The target is a Panacea domain-containing protein from Bacillales.

Target sequence: MMTTHQTTEALFDVNTIARYLYSLKPNISPLKLQKSLYFLFAFHGAVYRNKEEEGVFEGSSGATTRYLFDAEIQAWKYGPVIPEVYFAQRDGEYEDKDKIKAAIDEVSVNDEVKEFINEMFEQIDGVTDFKLVDRSHRDDAWQRAYAVEQSTEMDKEAIIQEYIEKYV

Starting binder sequence: MFEVTLEIFLEVFWFYLIFKYPNIDPKYEKDIDKIAEEAYEESKDDSEEEMLKVLKEYVDKTYEKFK

Computed backbone of the complex, before any changes:
């Protein structure tokens, strides 16, 4: 889609972040990858939403919200899933060493975001698959979308707002 | 204190099942839930690591039964 108007920008392609996580944990399980991306998206959005609202965009320009990545997040029976990543991982698309190196280089341009990802992923990786599912199942954004029907797109702004209110 | 409930176990079960075997027919959902419940009951007193191992074994058995 060709568009000149964006109210939300993304720092990275979601596949870049997925490959970066592969650099941190080779052979990352499919459940760990999905939950890691979901929690990184939600917490990054929550932490940085207030900084953008308070800082550069205050008063003199329209607010611009930056997502860590901008990919469709769907409510599946077993929690939030990013289908683009789900199928790419199943197809083995994240295992190319040169693309992983490129992802590391791209993320490393922004030291603050790189440090955020590393610290958050260390915490997420230290939690079992069962605990991660329990945690993500408590989110209102997933519950609302799943109540409509399976595979309903979750409201990304609602995810971030929920995390601001509950965790930041 | 966190404890793996049946609900959580079923969600992880379905995630691995659909990821590994995407063509499994959805009409068997209730039968598959029952098999996952058996896996849960077999392993619920074990460590979470052992529970996940049993879960993955039952995912493969489910595919073989309904493929």
């Amino acid at each position: 889609m060709m568009t000149t108007h964006q109210t939300t920008e993304a720092l990275f392609d979601v596949n870049t972040i997925a490959r970066y996580l592969y650099s941190l944990k080779p052979n990352i399980s499919p459940l760990k990858l999905q939950k890691s991306l979901y929690f990184l998206f939600a917490f990054h959005g929550a932490v940085y939403r207030n900084k953008e609202e308070e800082g550069v965009f205050e008063g003199s320009s329209g607010a611009t919200t930056r997502y860590l990545f901008d990919a469709e997040i769907q409510a599946w029976k077993y929690g939030p899933v990013i289908p683009e990543v789900y199928f790419a991982q199943r197809d083995g698309e994240y295992e190319d060493k040169d693309k992983i190196k490129a992802a590391i280089d791209e993320v490393s341009v922004n030291d603050e975001v790189k440090e955020f990802i590393n610290e958050m992923f260390e915490q997420i990786d230290g939690v079992t698959d069962f605990k991660l599912v329990d945690r993500s199942h408590r989110d209102d954004a997933w519950q609302r979308a799943y109540a409509v029907e399976q595979s309903t797109e979750m409201d990304k702004e609602a995810i971030i707002q929920e995390y601001i209110e509950k965790y930041v | 204190m966190f404890e793996v409930t049946l609900e959580i176990f079923l969600e992880v079960f379905w995630f691995y099942l659909i990821f590994k075997y995407p063509n499994i027919d959805p009409k068997y959902e209730k039968d598959i839930d029952k098999i996952a419940e058996e896996a849960y009951e077999e392993s619920k007193d074990d460590s979470e690591e052992e529970m996940l191992k049993v879960l993955k074994e039952y995912v493969d058995k489910t595919y073989e039964k309904f493929k």

All structures and binding outcomes described here are computed predictions, and none has been measured experimentally.

## Candidate 1

Mutating binder Phe9 to Ala and Leu55 to Trp is predicted to give much poorer binding than the starting design, which serves as the reference. Both original side chains, from helices 1 and 3, rest against target Phe130. Trp55 keeps that contact, but Ala9 hardly reaches the ring, and binder Val12 loses target Val133. A cavity at position 9, crowding at 55, or both could be responsible.

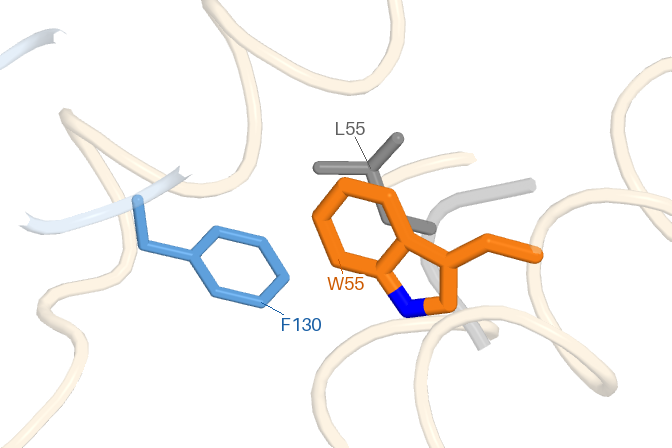
Leu55 to Trp beside target Phe130, with the old side chain in gray, the new one in orange and the target in blue. Here and below, any dashes link polar atoms that lie close in one sampled model; the description keeps to bonds found in a majority of the models.

## Candidate 2

With Glu7 to His, the binder is expected to come out ahead of the reference. Neither side chain at this helix 1 position makes a lasting contact with the target, so the contacts do not explain the gain. His7 is carried forward in the new reference.

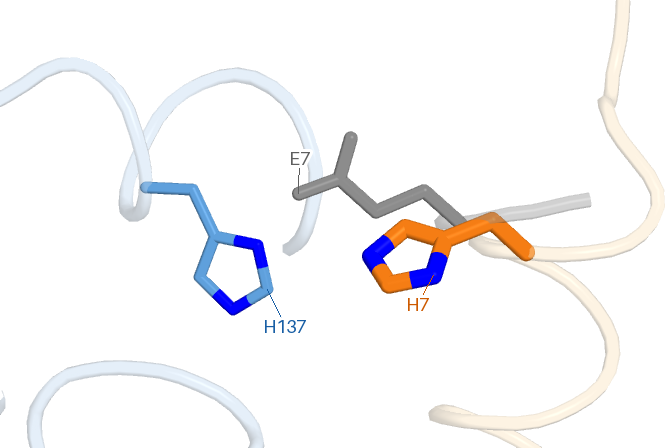
Glu7 to His, shown with target His137.

## Candidate 3

The variant combining Phe15 to Trp and Leu52 to Gln is predicted to bind far worse and is dropped. In helix 1, Phe15 lies against target Pro30, Leu31, Tyr78 and Tyr86. Of these, the larger Trp keeps only Leu31, meeting target Gln34 and Val81 instead. In helix 3, polar Gln52 only grazes target Asp129 and Phe130, where Leu was well seated. Either mutation could spoil a hydrophobic fit.

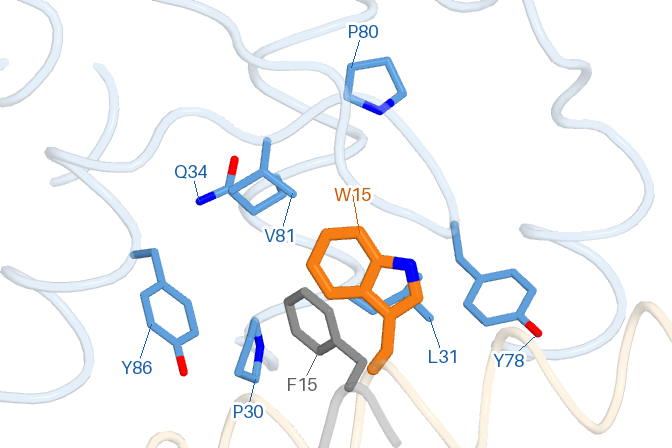
Phe15 to Trp among target Pro30, Leu31, Gln34, Tyr78, Val81 and Tyr86.

## Candidate 4

Phe15 to Arg together with Glu48 to Gln is expected to weaken the complex greatly. Arg15 retains target Leu31 and hydrogen bonds to the backbone of target Tyr78 and Pro80, but it gives up the other ring contacts and brings a positive charge near target Lys35. Gln48, in helix 3, keeps the hydrogen bond to target Thr128 and gains contact with target Phe130, while losing the salt bridge to target Lys131. The new contacts apparently do not offset these costs.

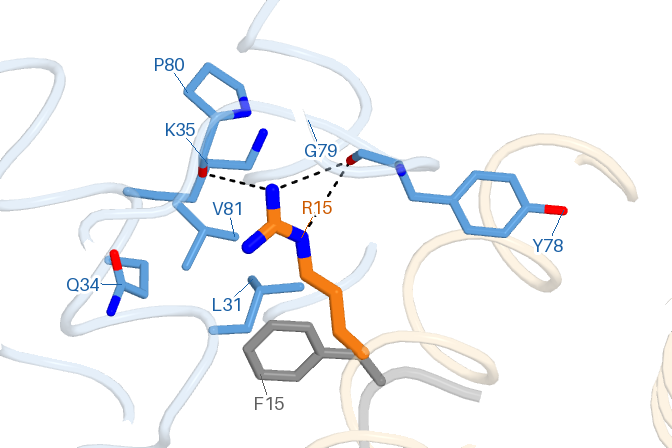
Phe15 to Arg near target Leu31, Lys35, Tyr78 and Pro80.

## Candidate 5

Under Glu48 to His and Met51 to Phe, the computed affinity falls sharply. His48 still touches target Thr128, but lacks both the hydrogen bond to it and the salt bridge to target Lys131. Phe51, also in helix 3, contacts target Phe130 as Met did. The lost polar interactions are a plausible cause, although the rigid ring at 51 may also fit poorly.

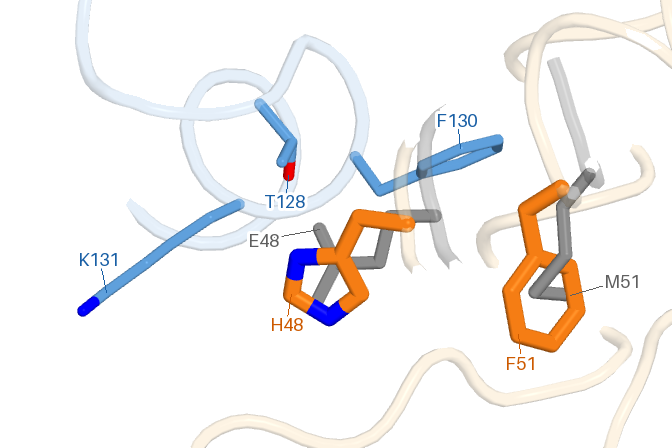
Glu48 to His and Met51 to Phe beside target Thr128, Phe130 and Lys131.

## Candidate 6

Modelling Leu52 to Glu suggests much poorer binding. Leu52 sits against target Asp129 and Phe130, whereas Glu gives up that packing and places a negative charge close to Asp129. Binder Glu11 gains a salt bridge to target Lys35, but binder Phe15 and Tyr16 lose target Tyr78 and Pro30, respectively. Together with the earlier Gln variant, this single mutation suggests that position 52 needs a nonpolar side chain, with charge repulsion an added penalty here.

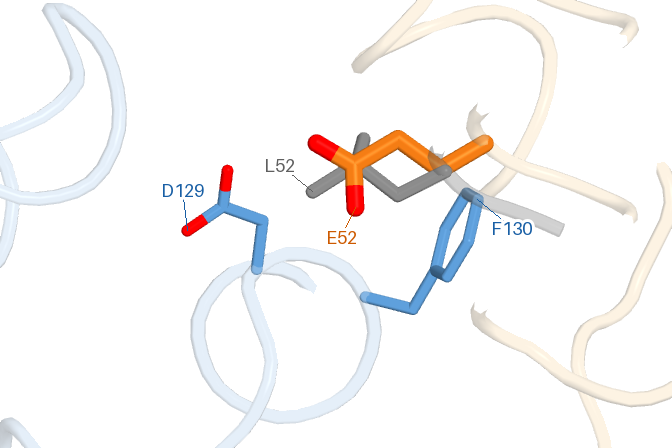
Leu52 to Glu next to target Asp129 and Phe130.

## Candidate 7

A binder carrying Phe15 to Ala and Tyr16 to Asn is predicted to finish far behind the reference. Ala15 retains only target Tyr78. Its helix 1 neighbor Tyr16 lies against target Pro30 and Leu31 and hydrogen bonds to target Asp129, while Asn makes no stable contact. Binder Val12 also loses target Leu31. Uncovering so much hydrophobic surface probably accounts for the decline, though the mutations cannot be judged separately.

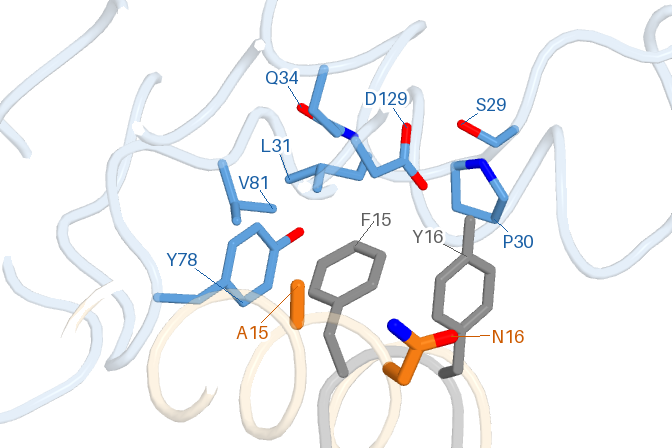
Phe15 to Ala and Tyr16 to Asn near target Pro30, Leu31, Tyr78 and Asp129.

## Candidate 8

The Glu57 to Lys variant is predicted to bind worse and is set aside. This helix 3 position has no persistent target contact before or after the charge reversal, so the contacts offer no explanation.

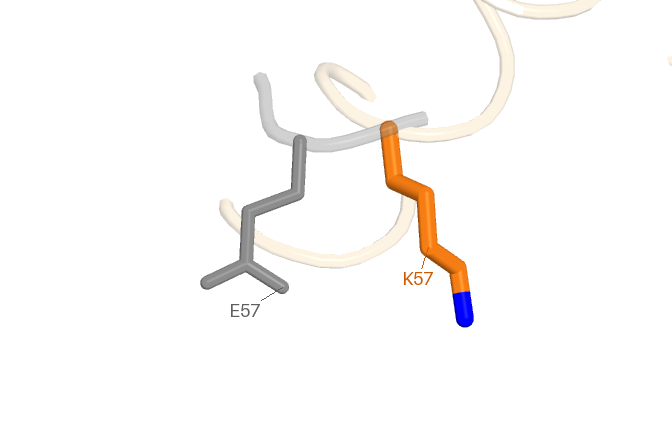
Glu57 to Lys, with no target residue close enough to be drawn.

## Candidate 9

Pro22 to Leu is expected to weaken the complex substantially. Pro22, in the loop after helix 1, rests on target Arg90. Leu meets target Tyr86 instead, and the binder shifts on the target. Binder Phe15 loses Tyr86, binder Tyr16 loses target Pro30, and the salt bridge from binder Glu48 to target Lys131 disappears. Proline restricts the backbone, and may hold this loop in a shape that seats the rest of the interface.

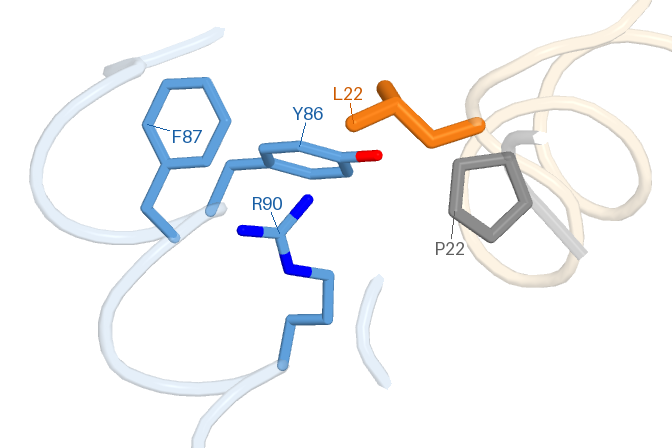
Pro22 to Leu near target Tyr86, Phe87 and Arg90.

## Candidate 10

With Met51 to Trp, the predicted affinity drops steeply. Both side chains contact target Phe130, but binder Glu48, one helical turn away, loses its hydrogen bond to target Thr128. That bond is also absent in the earlier pair containing Phe51. Flexible Met may fit a space that an aromatic ring cannot occupy without disturbing its neighbors.

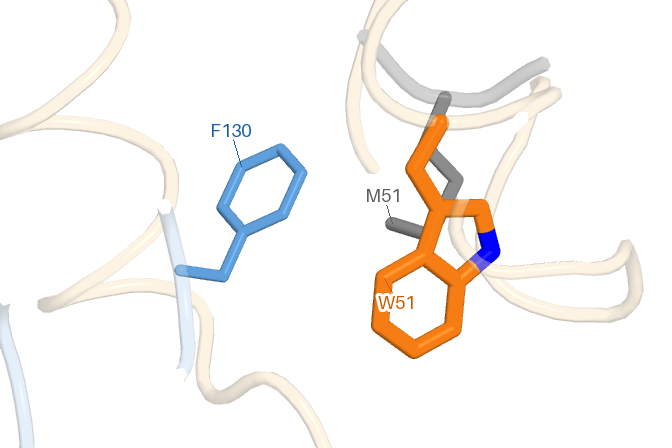
Met51 to Trp against target Phe130.

## Candidate 11

Modelling Tyr16 to Gln with Ile18 to Lys suggests better binding. Gln16 only brushes target Pro30 and Leu31, and lacks the hydrogen bond from Tyr to target Asp129. Position 18, also in helix 1, remains marginal: Ile skims target Tyr86 and Arg90, and Lys skims these and target Tyr78. The contacts do not explain the gain, and neither mutation can be credited alone, but Tyr16 is evidently dispensable in this pairing. Both mutations enter the reference alongside His7.

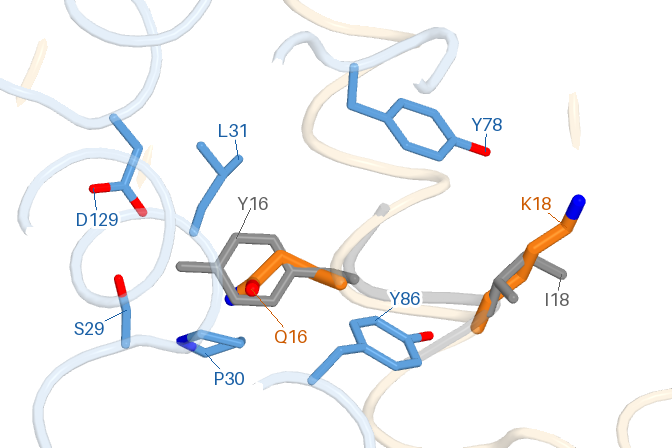
Tyr16 to Gln and Ile18 to Lys near target Pro30, Leu31, Tyr78, Tyr86 and Asp129.

## Candidate 12

Adding Glu11 to Thr and Trp14 to Gln should, by prediction, put the binder ahead of the reference. Both original helix 1 residues lie against target Tyr78. The smaller Thr11 preserves that contact, while Gln14 trades it for a hydrogen bond to target Lys77. Compact, neutral polar groups may suit this target loop, although the contribution of each is unresolved. Both mutations are carried forward.

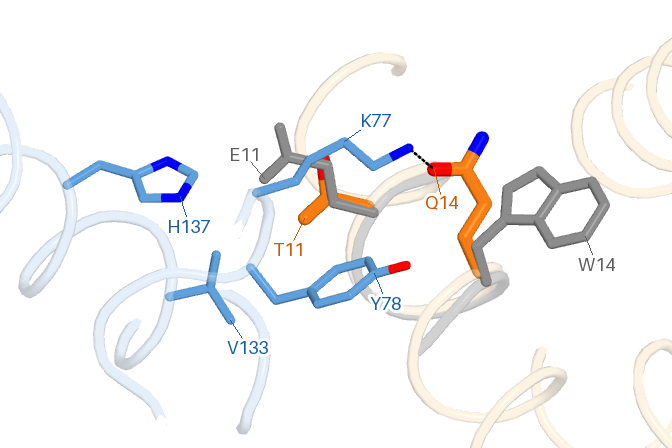
Glu11 to Thr and Trp14 to Gln beside target Lys77, Tyr78, Val133 and His137.

## Candidate 13

The variant with Phe2 to His and Phe15 to Ala is predicted to bind far worse and is discarded. Phe2, in the N-terminal loop, covers target Phe130, Lys131 and Asp134, whereas His makes no lasting contact. Ala15 keeps target Leu31 and Tyr78 but no longer reaches target Pro30 or Tyr86. Binder Glu48 regains a salt bridge to target Lys131, which seems too little to compensate for the missing phenyl rings.

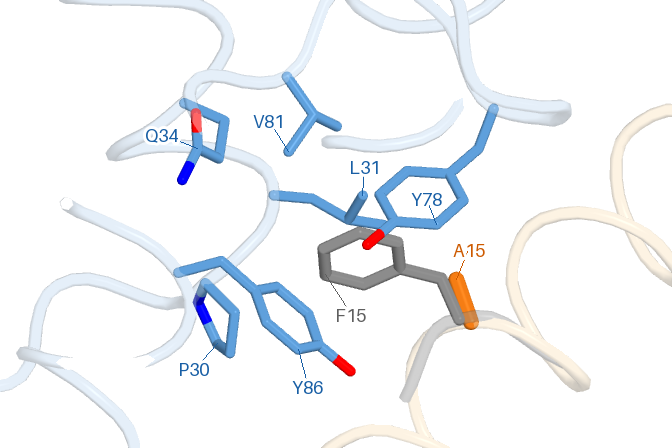
Phe15 to Ala among target Pro30, Leu31, Tyr78 and Tyr86.

## Candidate 14

Phe19 to Gly is expected to leave the complex much weaker. Late in helix 1, Phe19 nestles among target Pro30, Tyr86, Gln89 and Arg90, and Gly retains only glancing contact with this patch. Binder Phe15 picks up target Gln34, Trp76 and Val81 without rescuing the result. The lost ring is the likely cause, and the flexibility of glycine may also destabilize the helix.

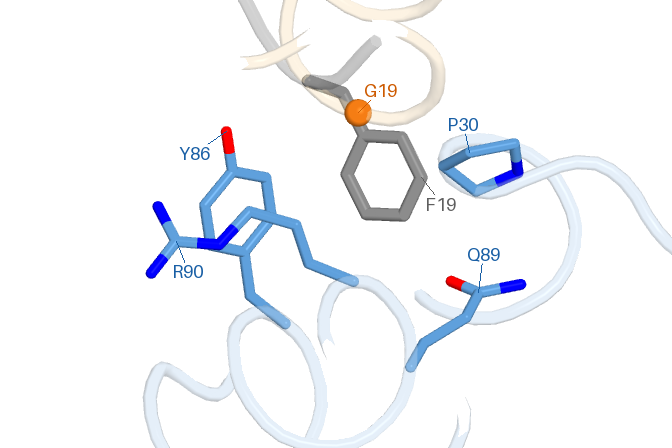
Phe19 to Gly among target Pro30, Tyr86, Gln89 and Arg90.

## Candidate 15

Under Ile8 to Gln, the modelled affinity declines. Ile8, in helix 1, presses against target Phe130 and Asp134. Gln replaces this packing with a hydrogen bond to Asp134, and binder Glu48 forms a salt bridge to target Lys131. Nonpolar coverage of Phe130 appears to be worth more than these polar gains.

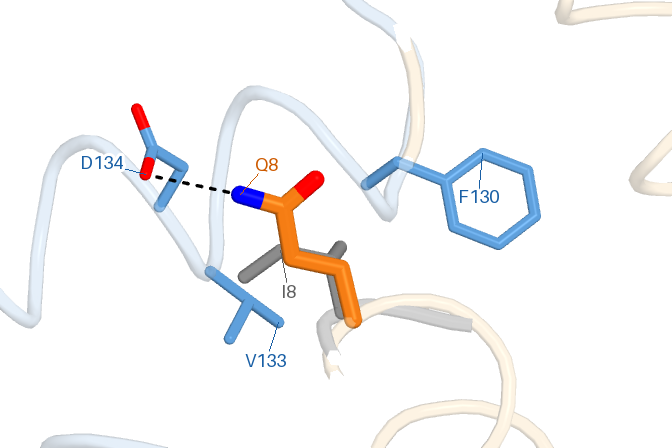
Ile8 to Gln beside target Phe130, Val133 and Asp134.

## Candidate 16

Modelling Thr11 to Phe suggests poorer binding. Phe keeps the contact with target Tyr78 and adds target His137, while binder Gln14 and Phe15 gain target Tyr78 and Trp76, respectively. These added contacts do not explain the decline. A compact side chain may simply fit better here, consistent with the earlier gain that included Thr11.

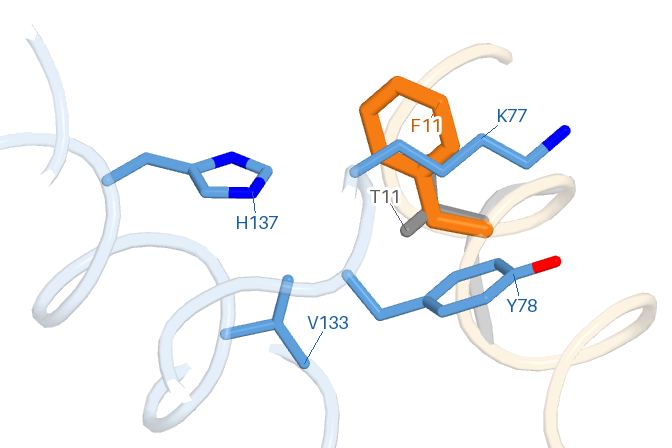
Thr11 to Phe near target Lys77, Tyr78, Val133 and His137.

## Candidate 17

Combining Pro22 to Leu with Glu48 to Arg is predicted to leave the binder far behind the reference. The binder adopts a different pose. Leu22 lies against target Arg135 rather than Arg90, and Arg48 abandons target Thr128 for salt bridges to target Glu119 and Glu122. These pairings belong to a less favorable arrangement overall. Since Leu22 is already strongly unfavorable alone in an earlier reference, the effect of Arg48 remains uncertain.

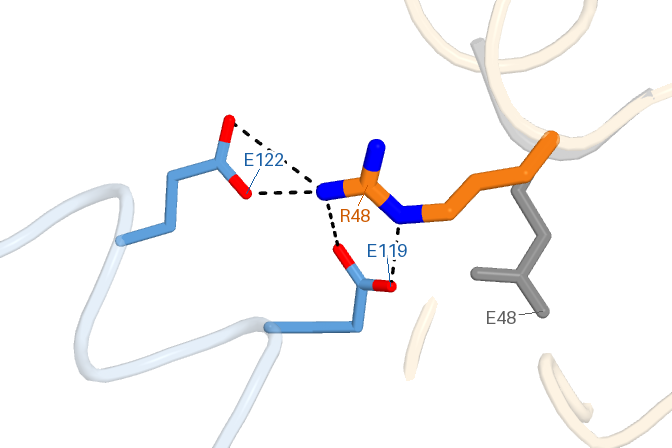
Glu48 to Arg near target Glu119 and Glu122, with the old binder laid onto the new pose.

## Resulting design and target preferences

The best design is candidate 12, which carries Glu7 to His, Glu11 to Thr, Trp14 to Gln, Tyr16 to Gln and Ile18 to Lys. It is predicted to bind far better than the starting design, with a confidently modelled interface.

Final binder sequence: MFEVTLHIFLTVFQFQLKFKYPNIDPKYEKDIDKIAEEAYEESKDDSEEEMLKVLKEYVDKTYEKFK

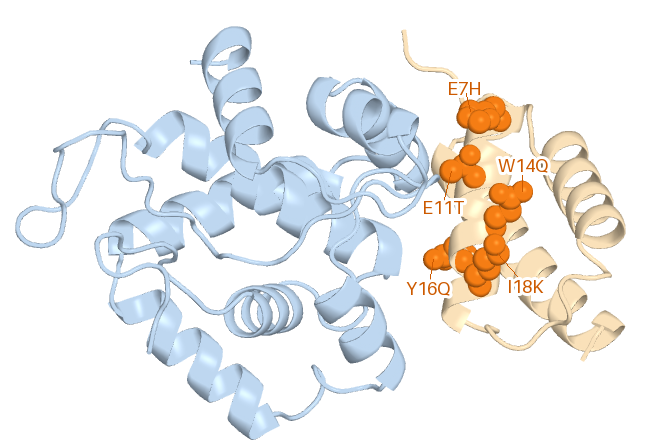
The whole final complex, with the target in pale blue, the binder in pale orange and the side chains that differ from the start as orange spheres.

The predictions favor close nonpolar coverage of two target patches. The first centers on target Phe130, surrounded by binder Phe2, Val4, Ile8, Phe9, Val12, Met51, Leu52 and Leu55. Single mutations support hydrophobic side chains at 8 and 52, and Met over bulky Trp at 51. The second spans target Pro30, Leu31, Tyr78, Tyr86, Gln89 and Arg90, and is covered by binder Phe15 and Phe19. Phe is favored at both positions, although every replacement of Phe15 comes paired with another mutation.

Around these patches, the predictions favor binder Pro22 against target Arg90, compact Thr11 against target Tyr78, and Gln14 hydrogen bonding to target Lys77. Binder Glu48, which hydrogen bonds to target Thr128, is also worth keeping, though it too is only replaced in pairs. His7, Gln16 and Lys18 accompany predicted gains while making little or no target contact.

The predictions disfavor stripping away the phenyl rings, enlarging side chains that already fit, and replacing the loop proline with Leu. Charges placed near like charges, as at target Asp129 and Lys35, are also best avoided, and a new hydrogen bond or salt bridge is not expected to make up for lost packing in either hydrophobic patch.